Minibinder substitutions against a bacterial bS18-alanine N-acetyltransferase

A tryptophan in a proline-flanked loop marks this site on the target, the bacterial ribosomal protein bS18-alanine N-acetyltransferase. Around it lie tyrosines, isoleucines and several glutamates. The binder has 79 residues and meets the site with a strand, a long loop and a helix. All structures and binding effects described here are calculated, and none is measured.

Target sequence: MIFRQALASDFSSIYQIEQEAFPSNPWPKIQIEEAMVQSKINACYVLEKGNEILGYLMSYHILNENEIVNFAIKKSKQMCGLGSIMLDYYLDKIDSDSSVFLEVKRTNYPAIKLYLGYGFEEIGIREKYYSNGEDAIVMKKIKRESNVLV

Starting binder: DDEKNLVRLKLEFETKKGEEITANFSYDAKSGRSSFSERIYDKLVEYLAEEVDDEAYEKNVEKLKDRQEEIEKLIKENQ

Here is the predicted structure of the unmutated complex.
């Protein structure tokens, strides 16, 4: 499997995964397109195996702070540990002692469990943040790598 | 309607070193999943203060402030 920056040609696969992973509330096409524009601040990564896109992760990086703003696995490949694999790859790419933030629906228990297992902690709640009145929880991790003292 | 629920922000600026930076953000009230947050807002203001001249700083911070206010308005209307 390869974890790499998204290419413009990946759009159709990413959009299809988005619609399947979030059938009631997908990001609109233009929001996906904008998040895929690579820059010093915007990043979009894909997990690929045998020319198949299995999932994507979209983030911002500004100074010492990162935020995961969209993260999805191809529906047919969910519950196979691919979310953990992508998160491992992503966290290996970010700088030591930088912060990683995300917002997740309070009822998305599988995602929350995944993030807790990676050392994310709940730091706040945005009450009735979504149009359906559902709360979002804000989670934070500080990436720490051991300093080699010996 | 999708148009009423979507706020888009595009920042384009040049750093003091001549590097051109583009950043794209949006908030979609219908999906309830945003690519923009108070944390990103605060960090962008900090980044601009360090990396651009005063004229570019004021221009881009004004854009951020206007869009943040628009997003906050939509969030409250949907609560």
């Amino acid at each position: 499997m390869i974890f790499r920056q998204a290419l413009a040609s990946d759009f159709s696969s990413i959009y299809q995964i988005e619609q399947e992973a979030f059938p009631s509330n997908p990001w609109p096409k233009i929001q996906i397109e904008e998040a895929m524009v690579q820059s010093k601040i915007n990043a979009c990564y894909v997990l690929e195996k045998g020319n198949e896109i299995l999932g994507y992760l979209m983030s911002y990086h500004i100074l010492n702070e990162n935020e995961i703003v969209n993260f999805a696995i191809k529906k047919s490949k969910q519950m196979c540990g691919l979310g953990s694999i992508m998160l491992d790859y992503y966290l290996d790419k970010i700088d030591s002692d930088s912060s990683v933030f995300l917002e997740v629906k309070r009822t998305n228990y599988p995602a929350i469990k995944l993030y807790l297992g990676y050392g994310f902690e709940e730091i706040g709640i945005r009450e009735k943040y979504y149009s359906n009145g559902e709360d979002a929880i804000v989670m934070k991790k500080i990436k720490r790598e051991s300093n080699v003292l010996v | 309607d999708d148009e009423k629920n979507l706020v888009r922000l595009k920042l384009e600026f040049e750093t003091k070193k001549g590097e051109e930076i583009t950043a794209n953000f949006s908030y979609d009230a219908k999906s309830g999943r945003s690519s923009f947050s108070e944390r990103i807002y605060d960090k962008l203001v900090e980044y601009l203060a360090e990396e651009v001249d005063d004229e570019a700083y004021e221009k881009n911070v004004e854009k951020l402030k206007d869009r943040q206010e628009e997003i906050e308005k939509l969030i409250k209307e949907n609560q």

Each mutant is compared with the parent sequence, meaning the best design up to that point. Target residues are always labelled as such, and all others belong to the binder.

Mutant 1. F25Y/S31K/E46D changes loop residues F25 and S31, which touch target Y60 and N25 respectively, and helix residue E46, which rests against target L63. The mutant is predicted to weaken binding. Y25 adds a backbone hydrogen bond to target Y60, but K31 loses the one serine made to target N25, and the shorter D46 hardly reaches target L63. These losses may outweigh the gain.

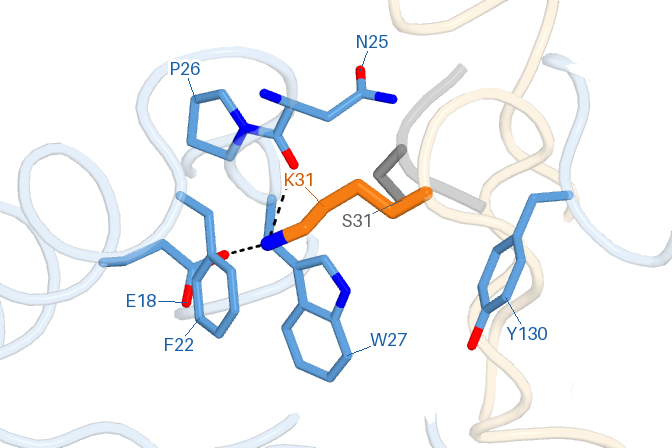
S31K near target N25, P26 and W27, with the old side chain gray, the new one orange and target residues blue. The close-ups each come from a single predicted structure, whose polar contacts are dashed; the text counts only contacts that most of the models share.

Mutant 2. E19P/S34A/E46S replaces a strand glutamate paired with target K40, a loop serine grazing target W27 and Y129, and the glutamate beside target L63. It scores below the parent sequence. P19 cannot form the salt bridge, S46 largely leaves target L63, and A34 remains marginal. Proline also lacks a backbone NH and may disturb the strand.

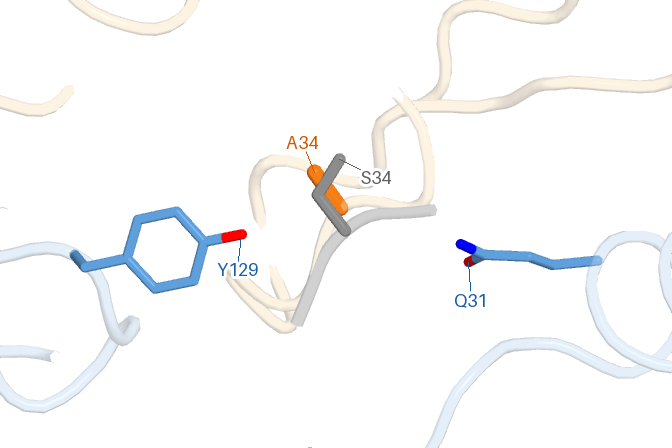
S34A with target Q31 and Y129.

Mutant 3. E19R/F25K puts positive charges in place of the partner of target K40 and the ring against target Y60. Predicted binding diminishes sharply. R19 now faces a like charge on target K40, a likely source of repulsion. K25 still touches target Y60, though a charged, flexible chain is probably a poor substitute for a ring there.

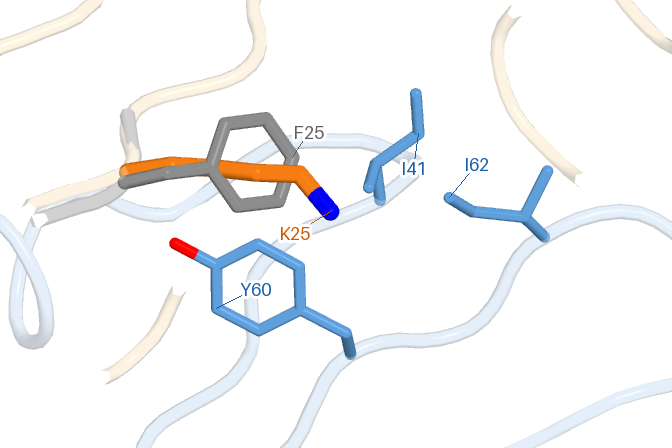
F25K with target I41, Y60 and I62.

Mutant 4. L44M/E72Q alters L44, which contacts target I62 from the first helix, and E72, a second-helix residue with no lasting target contact. The pair is predicted to be helpful and is carried forward. M44 reaches both target I41 and I62, suggesting that its longer nonpolar chain covers this patch better, although the effect of Q72 is not separated. K43 also gains a salt bridge to target E65, but that appears in mutants 2 and 3 too and is evidently insufficient alone.

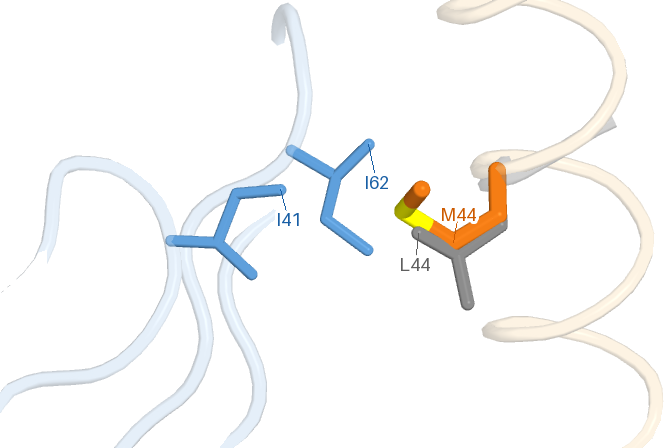
L44M with target I41 and I62.

Mutant 5. In T22I/K30E/K43R, the first two positions make backbone hydrogen bonds to target S39 and S131. K43 lies along target I62 and L63, hydrogen-bonds to target N64 and pairs with target E65. The substitutions are predicted to be harmless but bring no gain, so the parent sequence stays. Both backbone bonds survive, as they need no particular side chain. R43 gives up target L63 and N64 but keeps the salt bridge.

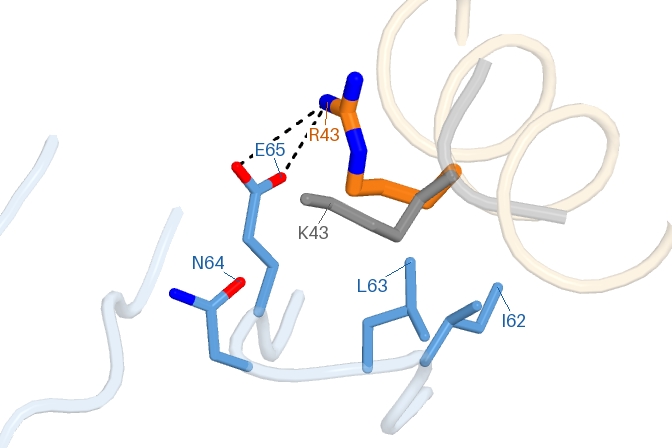
K43R with target I62, L63, N64 and E65.

Mutant 6. K30E/K43R repeats the substitutions facing target S131 and E65 while leaving T22 in place. Again the mutant scores level with the parent sequence, which is kept. The contacts at 30 and 43 match those of mutant 5, and the comparison suggests that T22I makes little difference in this setting.

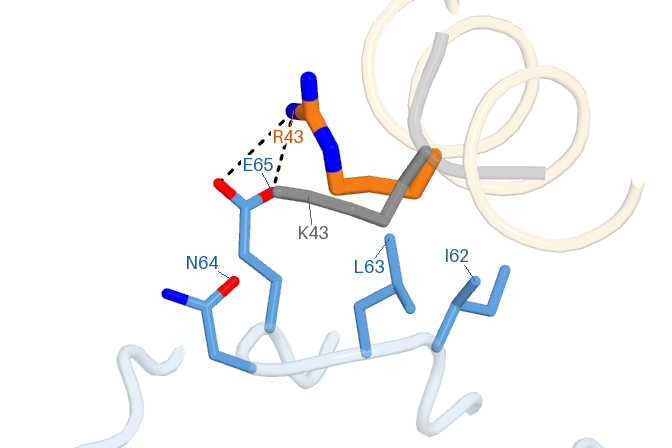
K43R beside target residues I62 through E65.

Mutant 7. A23Y/F25M enlarges a strand alanine touching target I41 and removes the ring that now lies against target Y60 and I62. This is predicted to be harmful. Y23 reaches target Y60 as well as I41, but M25 only skims the surface, and K43 loses its salt bridge. A ring at 23 apparently does not replace one at 25.

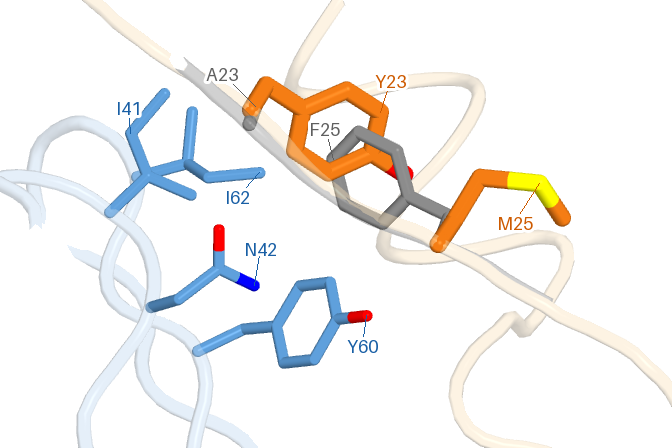
A23Y and F25M with target I41, N42, Y60 and I62.

Mutant 8. E3A/F25E/R39A changes E3, which has no stable contact, F25 beside target Y60 and I62, and helix residue R39. That arginine pairs with target E67 and E103 and touches target F101, with the like-charged target R126 nearby. The mutant scores far below the parent sequence. A39 retains only the contact with target F101, and E25 only that with target Y60. Losing the salt bridges and placing an acid on a nonpolar patch could both contribute.

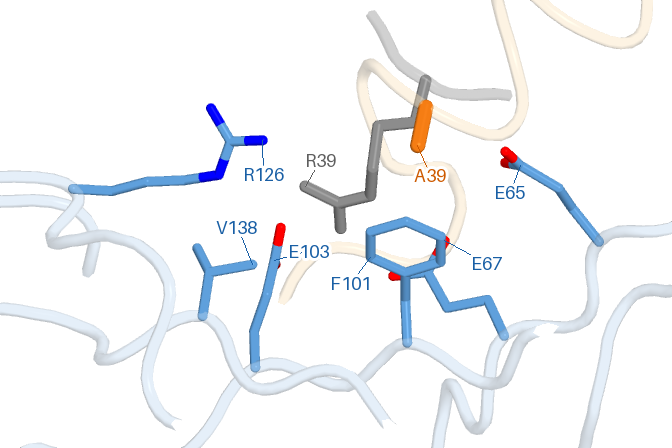
R39A with target E65, E67, F101, E103 and R126.

Mutant 9. F25M/R33Q combines methionine at the target Y60 patch with replacement of the loop arginine. R33 pairs with target E18, lies against target F22 and W27, and hydrogen-bonds to target N70 and the loop backbone. Binding is predicted to weaken. Q33 keeps only the contact with target W27, probably because it lacks arginine's charge and reach. M25 loses target I62 and may share the responsibility.

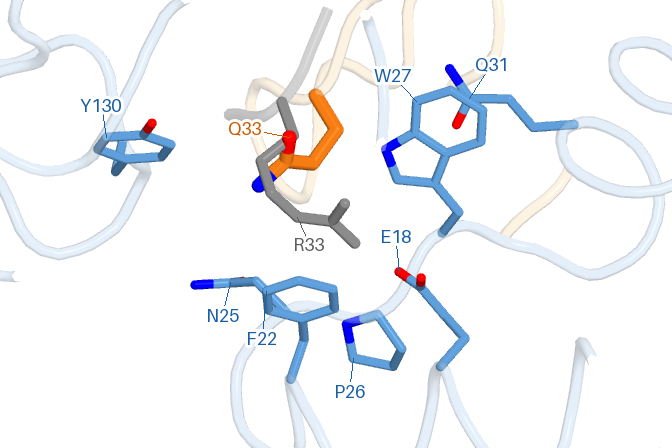
R33Q with target E18, F22, N25, W27 and Y130.

Mutant 10. R8F/K43R replaces loop residue R8, which touches target I30 and pairs with target E34, along with the lysine paired with target E65. Predicted binding is essentially unchanged, and the parent sequence stands. F8 lies against target I30, Q31 and E34, so added packing may offset the missing salt bridge. R43 behaves as before.

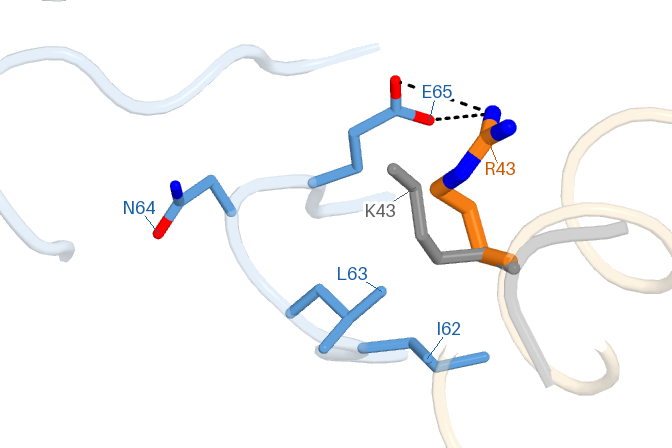
K43R and the target segment I62, L63, N64 and E65.

Mutant 11. R8G/E19D removes the side chain facing target I30 and E34 and shortens the acid paired with target K40. The combination is predicted to diminish binding. D19 keeps its salt bridge, whereas G8 has no persistent contact, and K43 loses target L63 and E65. Taken with mutant 10, this suggests that position 8 needs bulk more than charge.

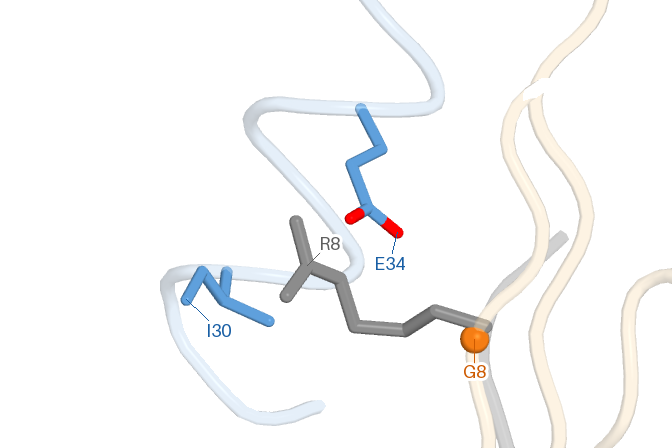
R8G with target I30 and E34.

Mutant 12. I40L/K43E/M44Q changes one face of the first helix. I40 contacts target Y60, I62 and E67, K43 pairs with target E65, and M44 covers target I41 and I62. The mutant is predicted to be very harmful. No reliable placement of the binder emerges, so new contacts cannot be described. Plausibly, E43 repels target E65 and polar Q44 suits the isoleucines poorly, while the role of L40 is unknown.

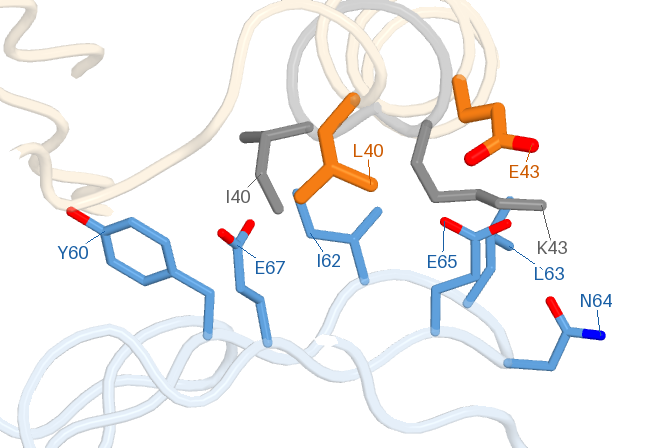
K43E and I40L with target Y60, I62, L63, E65 and E67.

Mutant 13. L6E/R39K alters a loop leucine touching target P28 and the arginine paired with target E67 and E103. It scores below the parent sequence. E6 only brushes target I30. K39 keeps target F101 but forms neither salt bridge despite its charge, which suggests that arginine's longer reach and broad guanidinium group matter here.

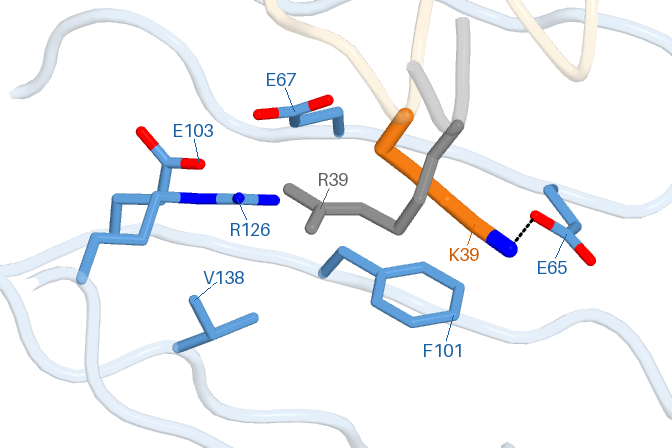
R39K with target E65, E67, F101, E103 and R126.

Mutant 14. I21V/T22I/S34G changes I21, which touches target K40 and I41, T22, whose backbone bonds to target S39, and S34, in slight contact with target V69 and Y129. The mutant is predicted to boost binding and becomes the parent sequence. V21 keeps only target I41, I22 keeps the backbone bond, and G34 remains peripheral. N24, S31 and R33 lose backbone hydrogen bonds, so the contacts do not explain the gain.

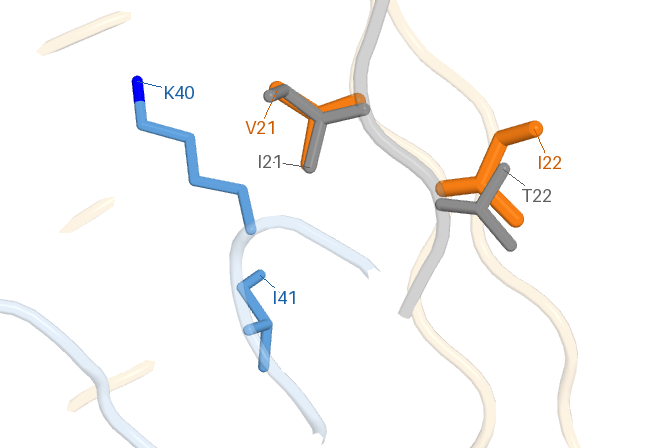
T22I and I21V with target K40 and I41.

Mutant 15. Y27D/G34P replaces loop residues that have little contact, Y27 near target Q31 and G34 near target W27, Q31 and V69. The pair is predicted to strengthen binding and is retained. D27 hydrogen-bonds to target Q31, and P34 settles against target Y129. N24 also trades its backbone bond to target Y60 for bonds to target E34 and N42. Proline may additionally stiffen the loop, but neither substitution is tested alone.

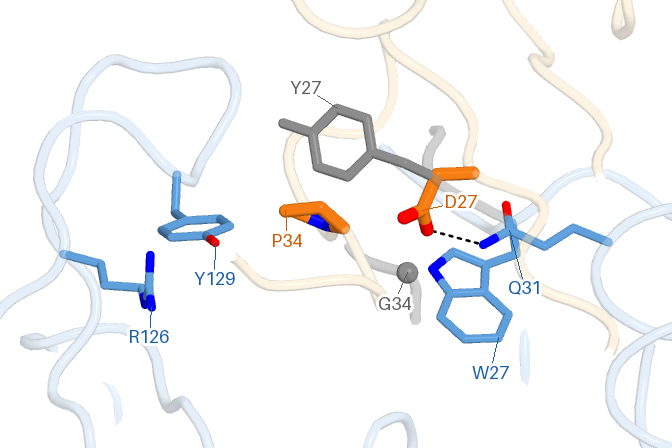
G34P and Y27D with target W27, Q31, R126 and Y129.

Mutant 16. L6K/K30R changes L6, now against target I30, and K30, which grazes target S131. A large loss of binding is predicted. K6 still touches target I30, while R30 makes no lasting contact. D27 and D28 lose their hydrogen bonds to target Q31, and R39 loses a salt bridge to target E65. The loop may be displaced, although the local changes hardly account for so large an effect.

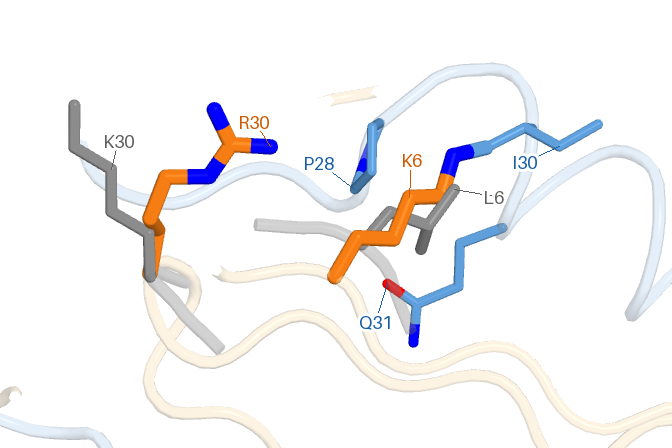
L6K and K30R with target P28, I30 and Q31.

Mutant 17. R33M/F36I replaces the arginine held among target E18, F22, W27, N70 and Y130, and a loop phenylalanine that only skims target Y60. The mutant is predicted to be harmful. The binder shifts, leaving M33 with just a backbone bond to target R126, while I36 meets target Y60 and E67. As in mutant 9, an uncharged residue at 33 seems unable to sustain arginine's polar network.

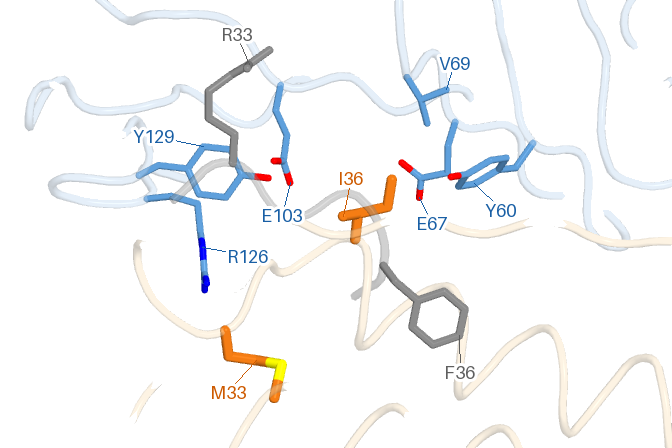
R33M and F36I with target Y60, E67, V69, R126 and Y129, with the old binder laid onto the new pose.

The best design is mutant 15, which differs from the start by I21V/T22I/Y27D/S34P/L44M/E72Q. It scores far above the starting binder, and its interface is predicted with confidence.

Final binder: DDEKNLVRLKLEFETKKGEEVIANFSDDAKSGRPSFSERIYDKMVEYLAEEVDDEAYEKNVEKLKDRQEEIQKLIKENQ

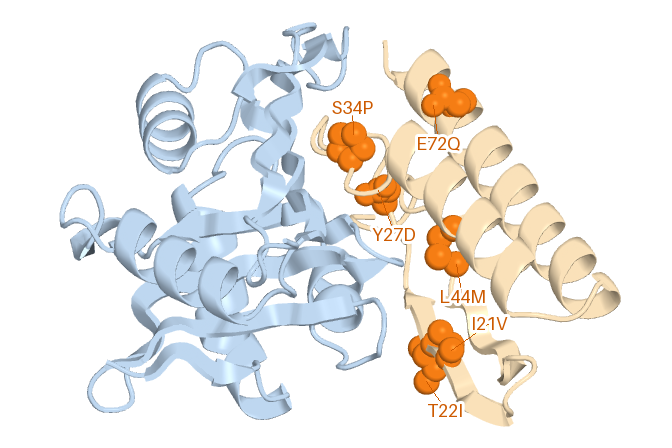
The final complex, with the target pale blue, the binder pale orange and side chains that differ from the start as orange spheres.

For this target, the predictions favor positive side chains facing its glutamates: arginine at 33 beside target E18 and W27, arginine at 39 toward target E65 and E67, and lysine or arginine at 43 beside target E65. They favor an acid at 19, opposite target K40. The patch formed by target I41, Y60 and I62 appears to suit nonpolar F25, I40 and M44, while target I30 suits leucine at 6 and a large side chain at 8. In the long loop, the favored pair is D27 for target Q31 and P34 for target Y129. Position 22 binds through its backbone and accepts threonine or isoleucine.

The predictions argue against reversing the charge at 19 or 43, replacing F25 or the arginines at 33 and 39, putting a charge at 6, and shortening the side chains at 8 or 46. Each of these was tried alongside other substitutions, so the individual preferences remain inferences.